# Side-chain replacements in a minibinder against holo-[acyl-carrier-protein] synthase

The target is holo-[acyl-carrier-protein] synthase from Eubacteriales.

Target sequence: MILGTGIDIIEIQRISRVVNRRKNFMIRFFTSGEREYFYNNGKKRIESIAGYYAAKEAIAKSMGTGFSGFGWQEIEIKKLEKGQPQVFLWGKAKEEARKREIDHILLSISHCKEYAVAQAIAIGEKK

Starting binder: GVNELISKLAELAIKDIDKFKKVFSDNFLPLDAGDFQKFIKTLRKKYKEYGLKDKKKFKKILKKIKKFAKKLKKESDEDDAELAEKFIKVIDSN

The two are predicted to dock like this:
Amino acid sequence: MILGTGIDIIEIQRISRVVNRRKNFMIRFFTSGEREYFYNNGKKRIESIAGYYAAKEAIAKSMGTGFSGFGWQEIEIKKLEKGQPQVFLWGKAKEEARKREIDHILLSISHCKEYAVAQAIAIGEKK
Amino acid sequence: GVNELISKLAELAIKDIDKFKKVFSDNFLPLDAGDFQKFIKTLRKKYKEYGLKDKKKFKKILKKIKKFAKKLKKESDEDDAELAEKFIKVIDSN
């Protein structure tokens, strides 16, 4: 059953400015695996970063808390060869999902020239 | 997004200043001066929505936020310090 949903939209230009001006942004908001993925992604790097940022917001919203109990590094997004992103939770984020009986989180990311959007659906079984 | 963060920060500034400080510190790098102005506007709106009318108490909340922003500027790296300075300037203009 659907236990929660989250959606987020962000201006790609805002992310571009942050990446260019704030040297600690990438390290604070993304895992080493995510950063490696972005740097290997060539000229679509900024759009991917914006998409993953929106995705982490959407994931946190789908869990009912936002980022008020766990950090950005505790959500990790991995892209599989077949293109569908997969969500991994660590630390306090994982414990919050367990407490809410969330089995997994479905994620979709899209962008146009100016915006990135992400939707997350928390799936589980409520007793 | 950014608007939802601003709303949460405004709520916490009134209800739980210690949690406000943590959430702000963890999340504010993507914000700009316009977002800080929206925060002040949202803070005033939420203060009234919660039935609070004491202007002295509202000014004390702003003073606590400014003190925190000054500490953040003093104790932080260049990125955090620059944003904290913009936040201080917005507080001072309101």

All structures and binding outcomes here are computed predictions, and none comes from measurement.

## The binder's N-terminus and the loop after helix 2

If G1S/K8D is introduced, binding probably improves. Binder S1 keeps glycine's backbone hydrogen bond to target D8, binder position 8 has no steady contact before or after, and binder P30 loses its packing against target F29. These contacts do not explain the gain. The variant becomes the running best.

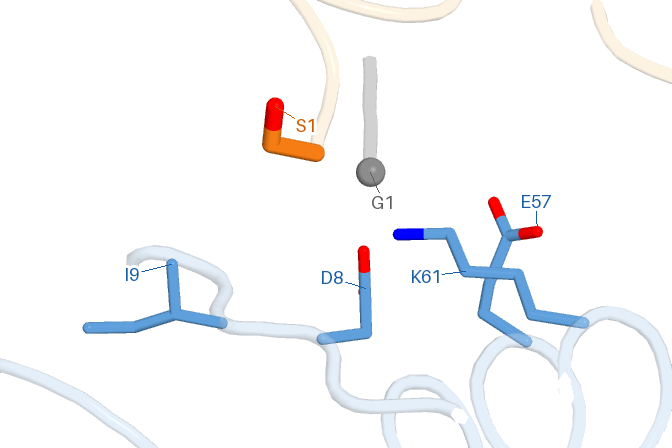
G1S near target D8, I9, E57 and K61, with the old side chain gray, the new one orange and target residues blue. These views use one predicted model apiece and draw its polar contacts as dashes; the text goes by what most predictions agree on, which may be fewer bonds.

With S1M/D35W applied, predicted binding is greatly reduced, and the binder cannot be reliably placed. Tryptophan cannot reproduce the salt bridge from D35, in binder helix 3, to target R14. That is a plausible cause, although the bulkier N-terminus may contribute.

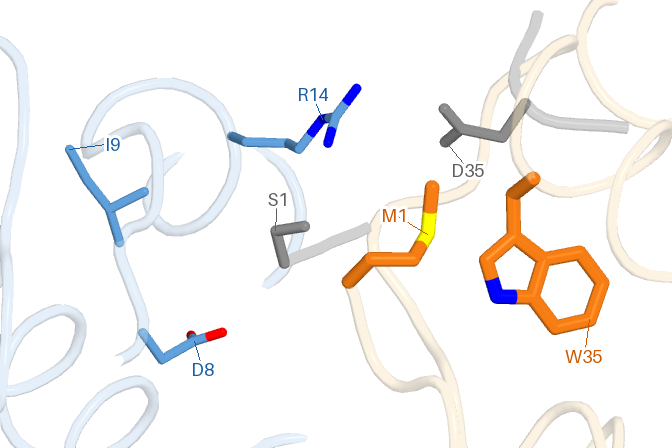
S1M/D35W with target D8, I9 and R14.

Consider E4D/D32E. Relative to the running best, computed affinity is raised, and both replacements are kept. Binder D4 retains the salt bridge to target K61 and now rests against target F67, as does binder L5. Binder D32 pairs only with target R17, whereas the longer E32 also reaches R14. Either replacement could be responsible.

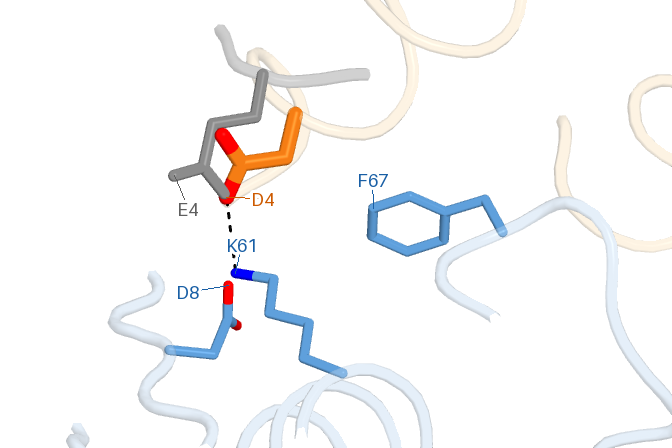
E4D with target D8, K61 and F67.

All told, the D8R/L31E variant is predicted to bind far more weakly, with no dependable binding mode. In the running best, binder D8 lies against target F67 and binder L31 only grazes target R14. The leucine may support the loop's shape, but its loss cannot be separated from the charge reversal at position 8.

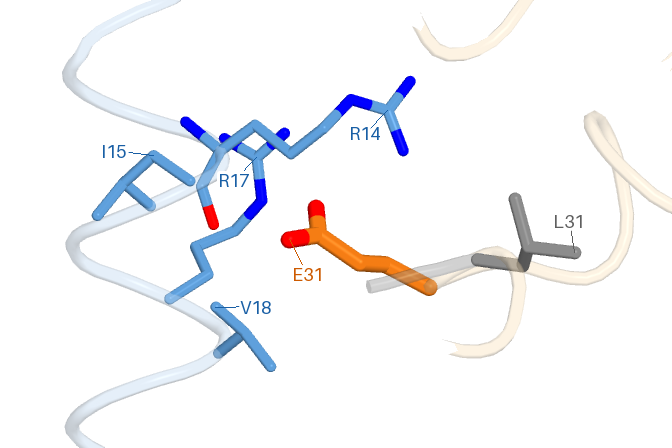
L31E, laid onto the earlier design's pose, with target R14, I15, R17 and V18.

## Binder helix 2 and neighboring contacts

What is modeled next is N27Q/F28N, and it appears to impair binding severely, leaving no well-defined complex. Beforehand, binder N27 hydrogen-bonds to target W72, while binder F28 hardly meets target R28. Exchanging an aromatic ring for a small amide may disturb the binder's own packing, though the longer glutamine could also matter.

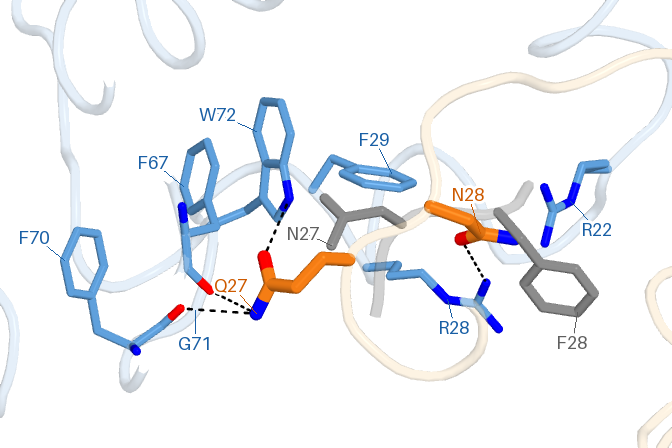
N27Q/F28N with target residues including R28, F29, F67 and W72.

By the model's reckoning, the D4E/P30D variant is a much weaker binder than the running best, and its placement is uncertain. Binder E4 pairs with target K61 in earlier designs, so suspicion falls on P30D. It substitutes a carboxylate for a proline nestled among target F25, F29 and Y53, where burying charge should be costly.

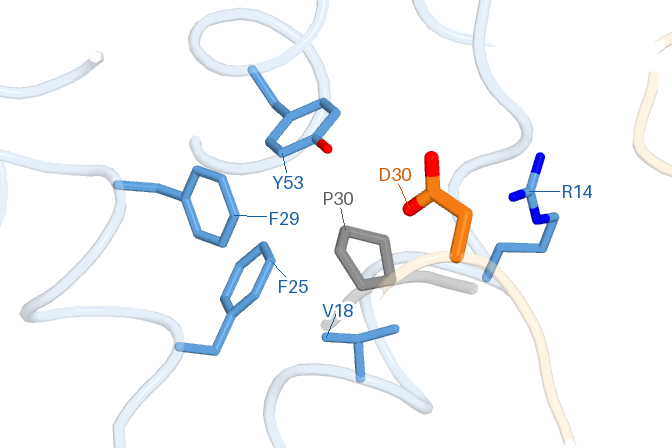
P30D with target R14, V18, F25, F29 and Y53.

If S1G/D35L is introduced, binding is probably badly compromised, as no credible complex emerges. Binder S1 bonds to target D8, I9 and E57 through its backbone, which glycine also offers. The likelier cause is that leucine cannot replace binder D35 as a charged partner for target R14.

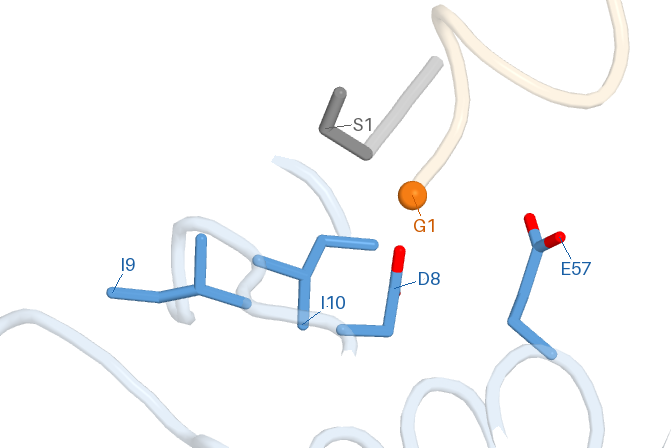
S1G with target D8, I9, I10 and E57.

With P30I/I91L applied, binding is predicted to be enhanced, and both replacements carry forward. Binder I30 keeps the backbone hydrogen bond to target R14 and the packing against F25 and Y53, while trading contact with F29 for packing along R14. A branched hydrocarbon plausibly suits this largely nonpolar patch. Binder position 91 has no steady contact either way, but an indirect contribution remains possible. Elsewhere, binder D77 switches its salt bridge from target R28 to K23.

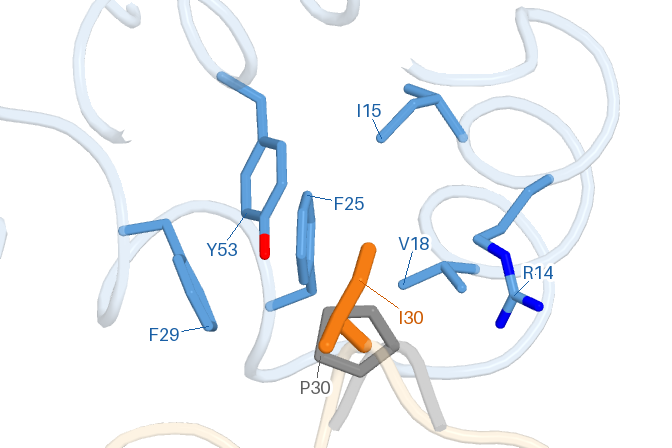
P30I with target R14, I15, V18, F25, F29 and Y53.

## Binder helix 1 and the loop facing the target's arginines

Consider S1G/E32D. Relative to the running best, expected affinity is neither appreciably raised nor lowered, and the variant is not adopted. Binder G1 keeps the backbone bond to target D8 and adds others to E57 and I9, while binder D32 gives up the salt bridges to target R14 and R17. The effects may offset each other, or both may be small.

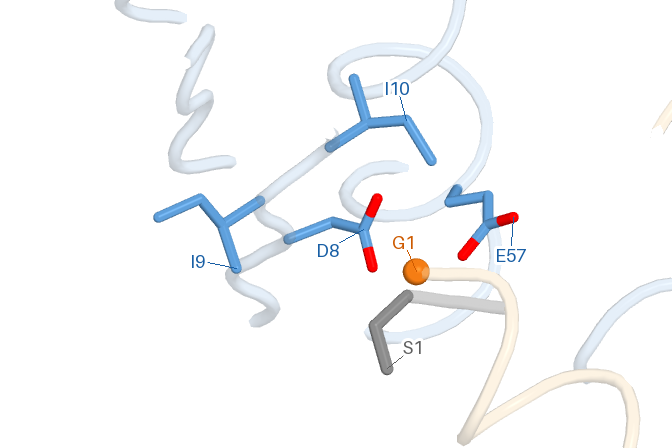
S1G beside target D8, I9, I10 and E57.

All told, the V2K/D26T variant is expected to bind much more weakly and has no settled position on the target. Binder V2 leans on target R14, so lysine would bring like charges together. Binder D26 only skims target F29 and W72, although its replacement may contribute.

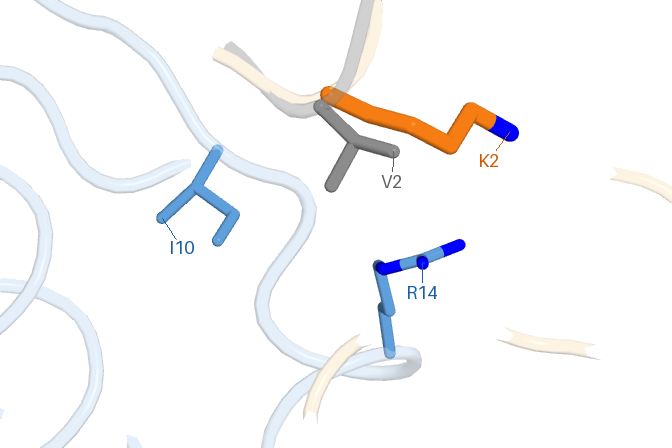
V2K with target I10 and R14.

What is modeled here is D8K/E32F, and it appears to impair binding sharply, leaving the complex unresolved. Binder D8 touches target F67, but the starting design accommodates lysine there. Phenylalanine is the stronger suspect, putting a bulky, uncharged ring where binder E32 pairs with target R14 and R17.

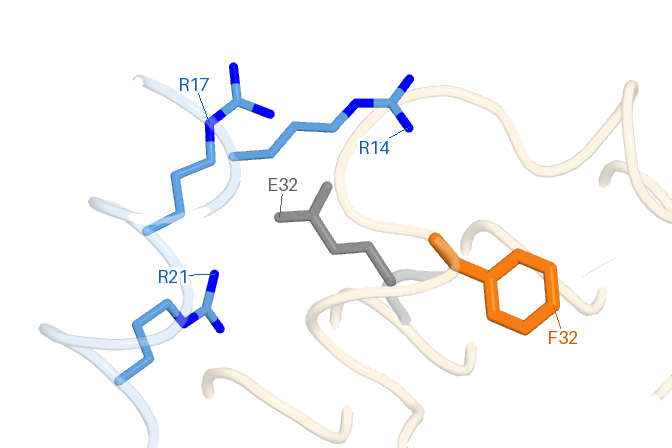
E32F with target R14, R17 and R21.

By the model's reckoning, the L5K/K86R variant is a weaker binder than the running best. Binder position 5 exchanges packing against target F67 for a salt bridge to E57, and binder D4 loses hold of target K61 and F67. Binder position 86 still faces a like charge, now target R21 instead of R22. The new ion pair seemingly fails to repay the lost contacts.

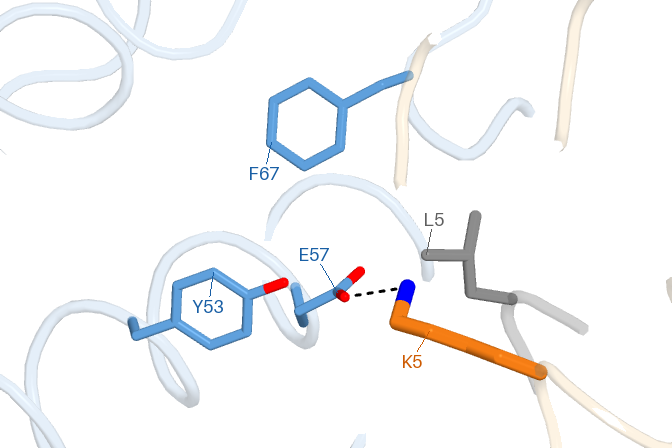
L5K with target Y53, E57 and F67.

If V23S/E32P is introduced, binding is probably severely compromised, with no trustworthy arrangement of the chains. Serine removes the nonpolar surface that binder V23 presents to target F67 and S68. Proline removes the loop's charge pairing with target R14 and R17 and restricts its backbone. Either could account for the loss.

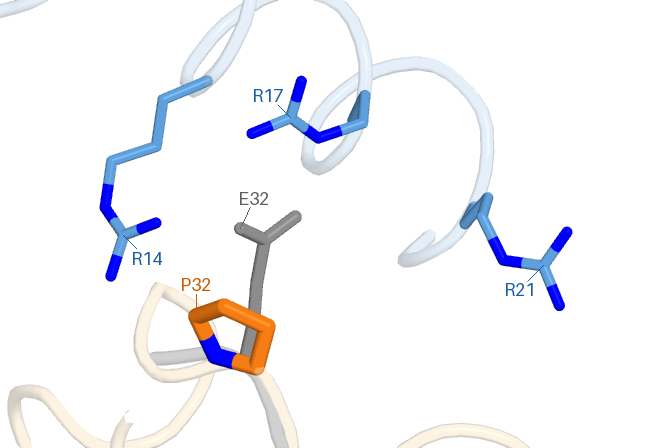
E32P with target R14, R17 and R21.

## The target's aromatic surface and its surroundings

With D8V/N27F applied, predicted binding is roughly maintained, and the running best stands. Binder V8 touches target F67 as aspartate does. Binder F27 loses the hydrogen bond to target W72 but lies against F29, F67 and W72, so broader aromatic packing may just compensate for the polar contact.

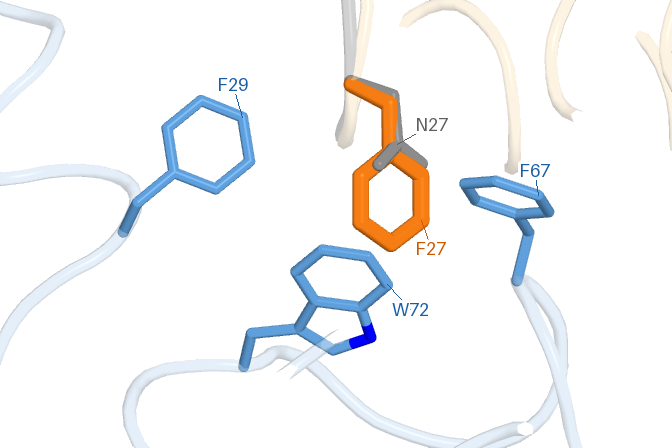
N27F with target F29, F67 and W72.

Consider V2I/V90I. Computed affinity is essentially level with the running best, and neither replacement is kept. Binder I2 preserves the contact with target R14 and extends to I10, while binder position 90 has no steady contact in either form. A slightly larger hydrophobic residue seems to fit at position 2 without evident benefit.

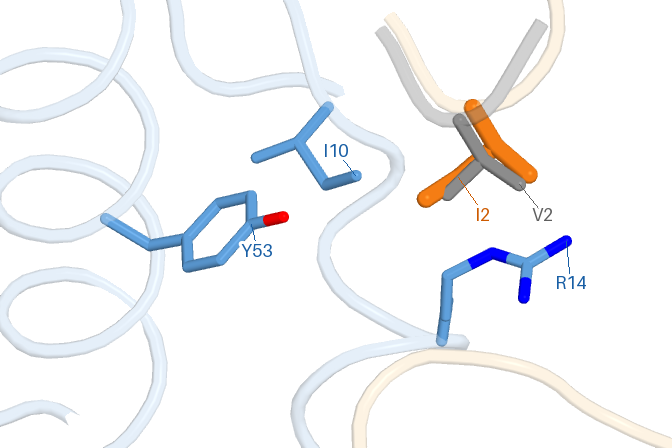
V2I with target I10, R14 and Y53.

All told, the D8E/I30D variant is predicted to bind far more weakly and cannot be positioned with confidence. D8E merely lengthens an acid beside target F67. I30D replaces a hydrocarbon lying against target R14, F25 and Y53 with a charge, and the parallel with P30D suggests that this patch disfavors aspartate.

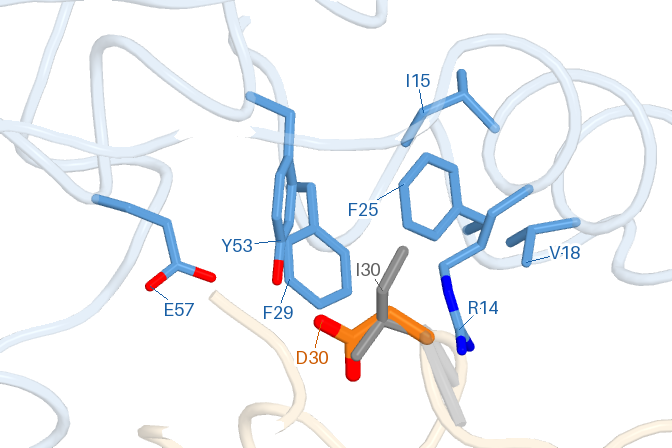
I30D, laid onto the earlier design's pose, with target residues including R14, F25, F29 and Y53.

What is modeled in this case is D18N/N27R, and it appears to leave binding largely unaffected, so the running best is retained. Binder position 18 makes no steady contact either way. Binder R27 loses the hydrogen bond to target W72 but stays against its ring, touches F67 and pairs with E57. Lost packing between binder D4 and target F67, and between binder V23 and target S68, may cancel these gains.

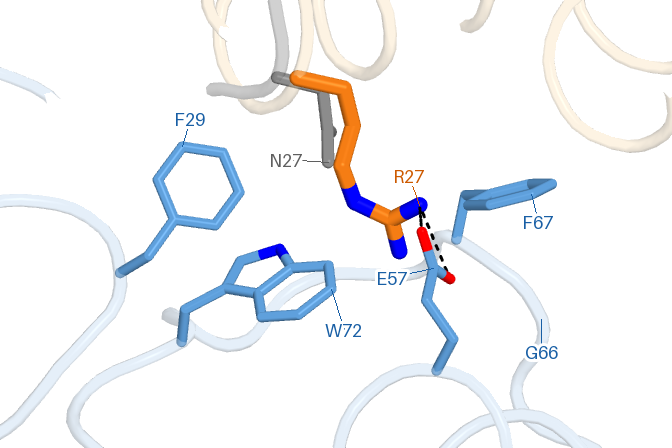
N27R with target F29, E57, G66, F67 and W72.

By the model's reckoning, the K21E/A84I variant is a stronger binder than the running best, which it replaces. Neither position, in binder helices 2 and 5, steadily touches the target before or after, although binder D79 gains a hydrogen bond to the backbone of target K23. Better internal packing or charge balance is conceivable, but the contacts leave the cause open.

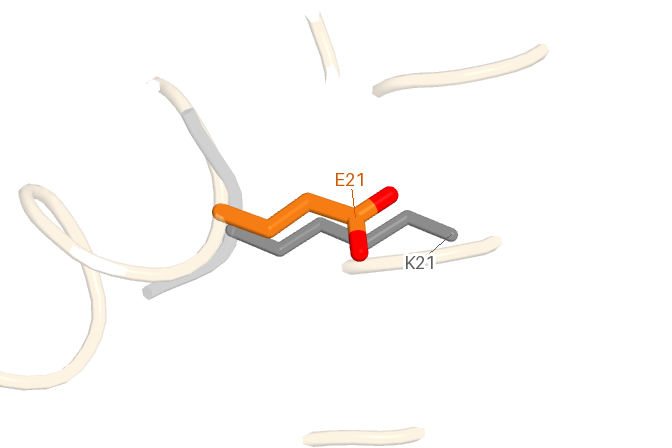
K21E, with no target residue close enough to be drawn.

If I30D/E32F is introduced, binding is probably greatly compromised, and no reliable complex is obtained. The binder gives up both the nonpolar side chain against target R14, F25 and Y53 and the acid paired with target R14, R17 and R21. Each site plausibly receives unsuitable chemistry.

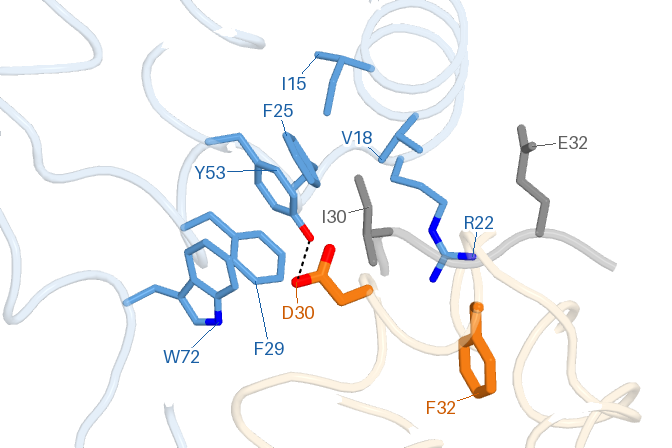
I30D/E32F with target residues including V18, F25, F29 and Y53.

## The interface as a whole

The overall best design carries G1S/E4D/K8D/K21E/P30I/D32E/A84I/I91L. It has a confidently modeled interface and is predicted to bind far better than the starting binder.

Final binder: SVNDLISDLAELAIKDIDKFEKVFSDNFLILEAGDFQKFIKTLRKKYKEYGLKDKKKFKKILKKIKKFAKKLKKESDEDDAELIEKFIKVLDSN

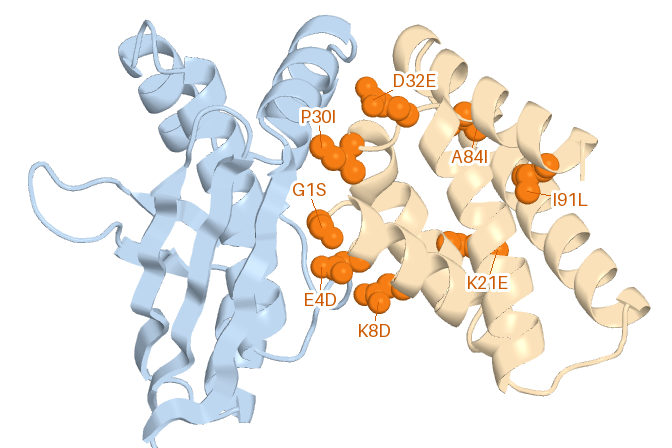
The final complex, with the target pale blue, the binder pale orange and side chains that differ from the start as orange spheres.

The predictions favor nonpolar residues at binder positions 29 and 30 against the patch around target F25 and Y53, followed by acids at 32 and 35 facing target R14 and its neighboring arginines. They also favor hydrophobic side chains at binder position 2, against target R14, and at binder positions 5 and 23, against target F67, with an acid at binder position 4 for target K61. Binder position 1 works through its backbone, and position 27 accommodates asparagine, phenylalanine or arginine beside target W72. Binder D77, D79, D80, E82 and L83 engage target R22, K23, N24 and R28, though they, like binder L29, are never varied.

The predictions disfavor aspartate at binder position 30, phenylalanine or proline at 32, hydrophobic residues at 35, lysine at 2 or 5, and polar replacements of binder V23, F28 or L31. Because every variant pairs replacements, these preferences for individual positions remain inferences.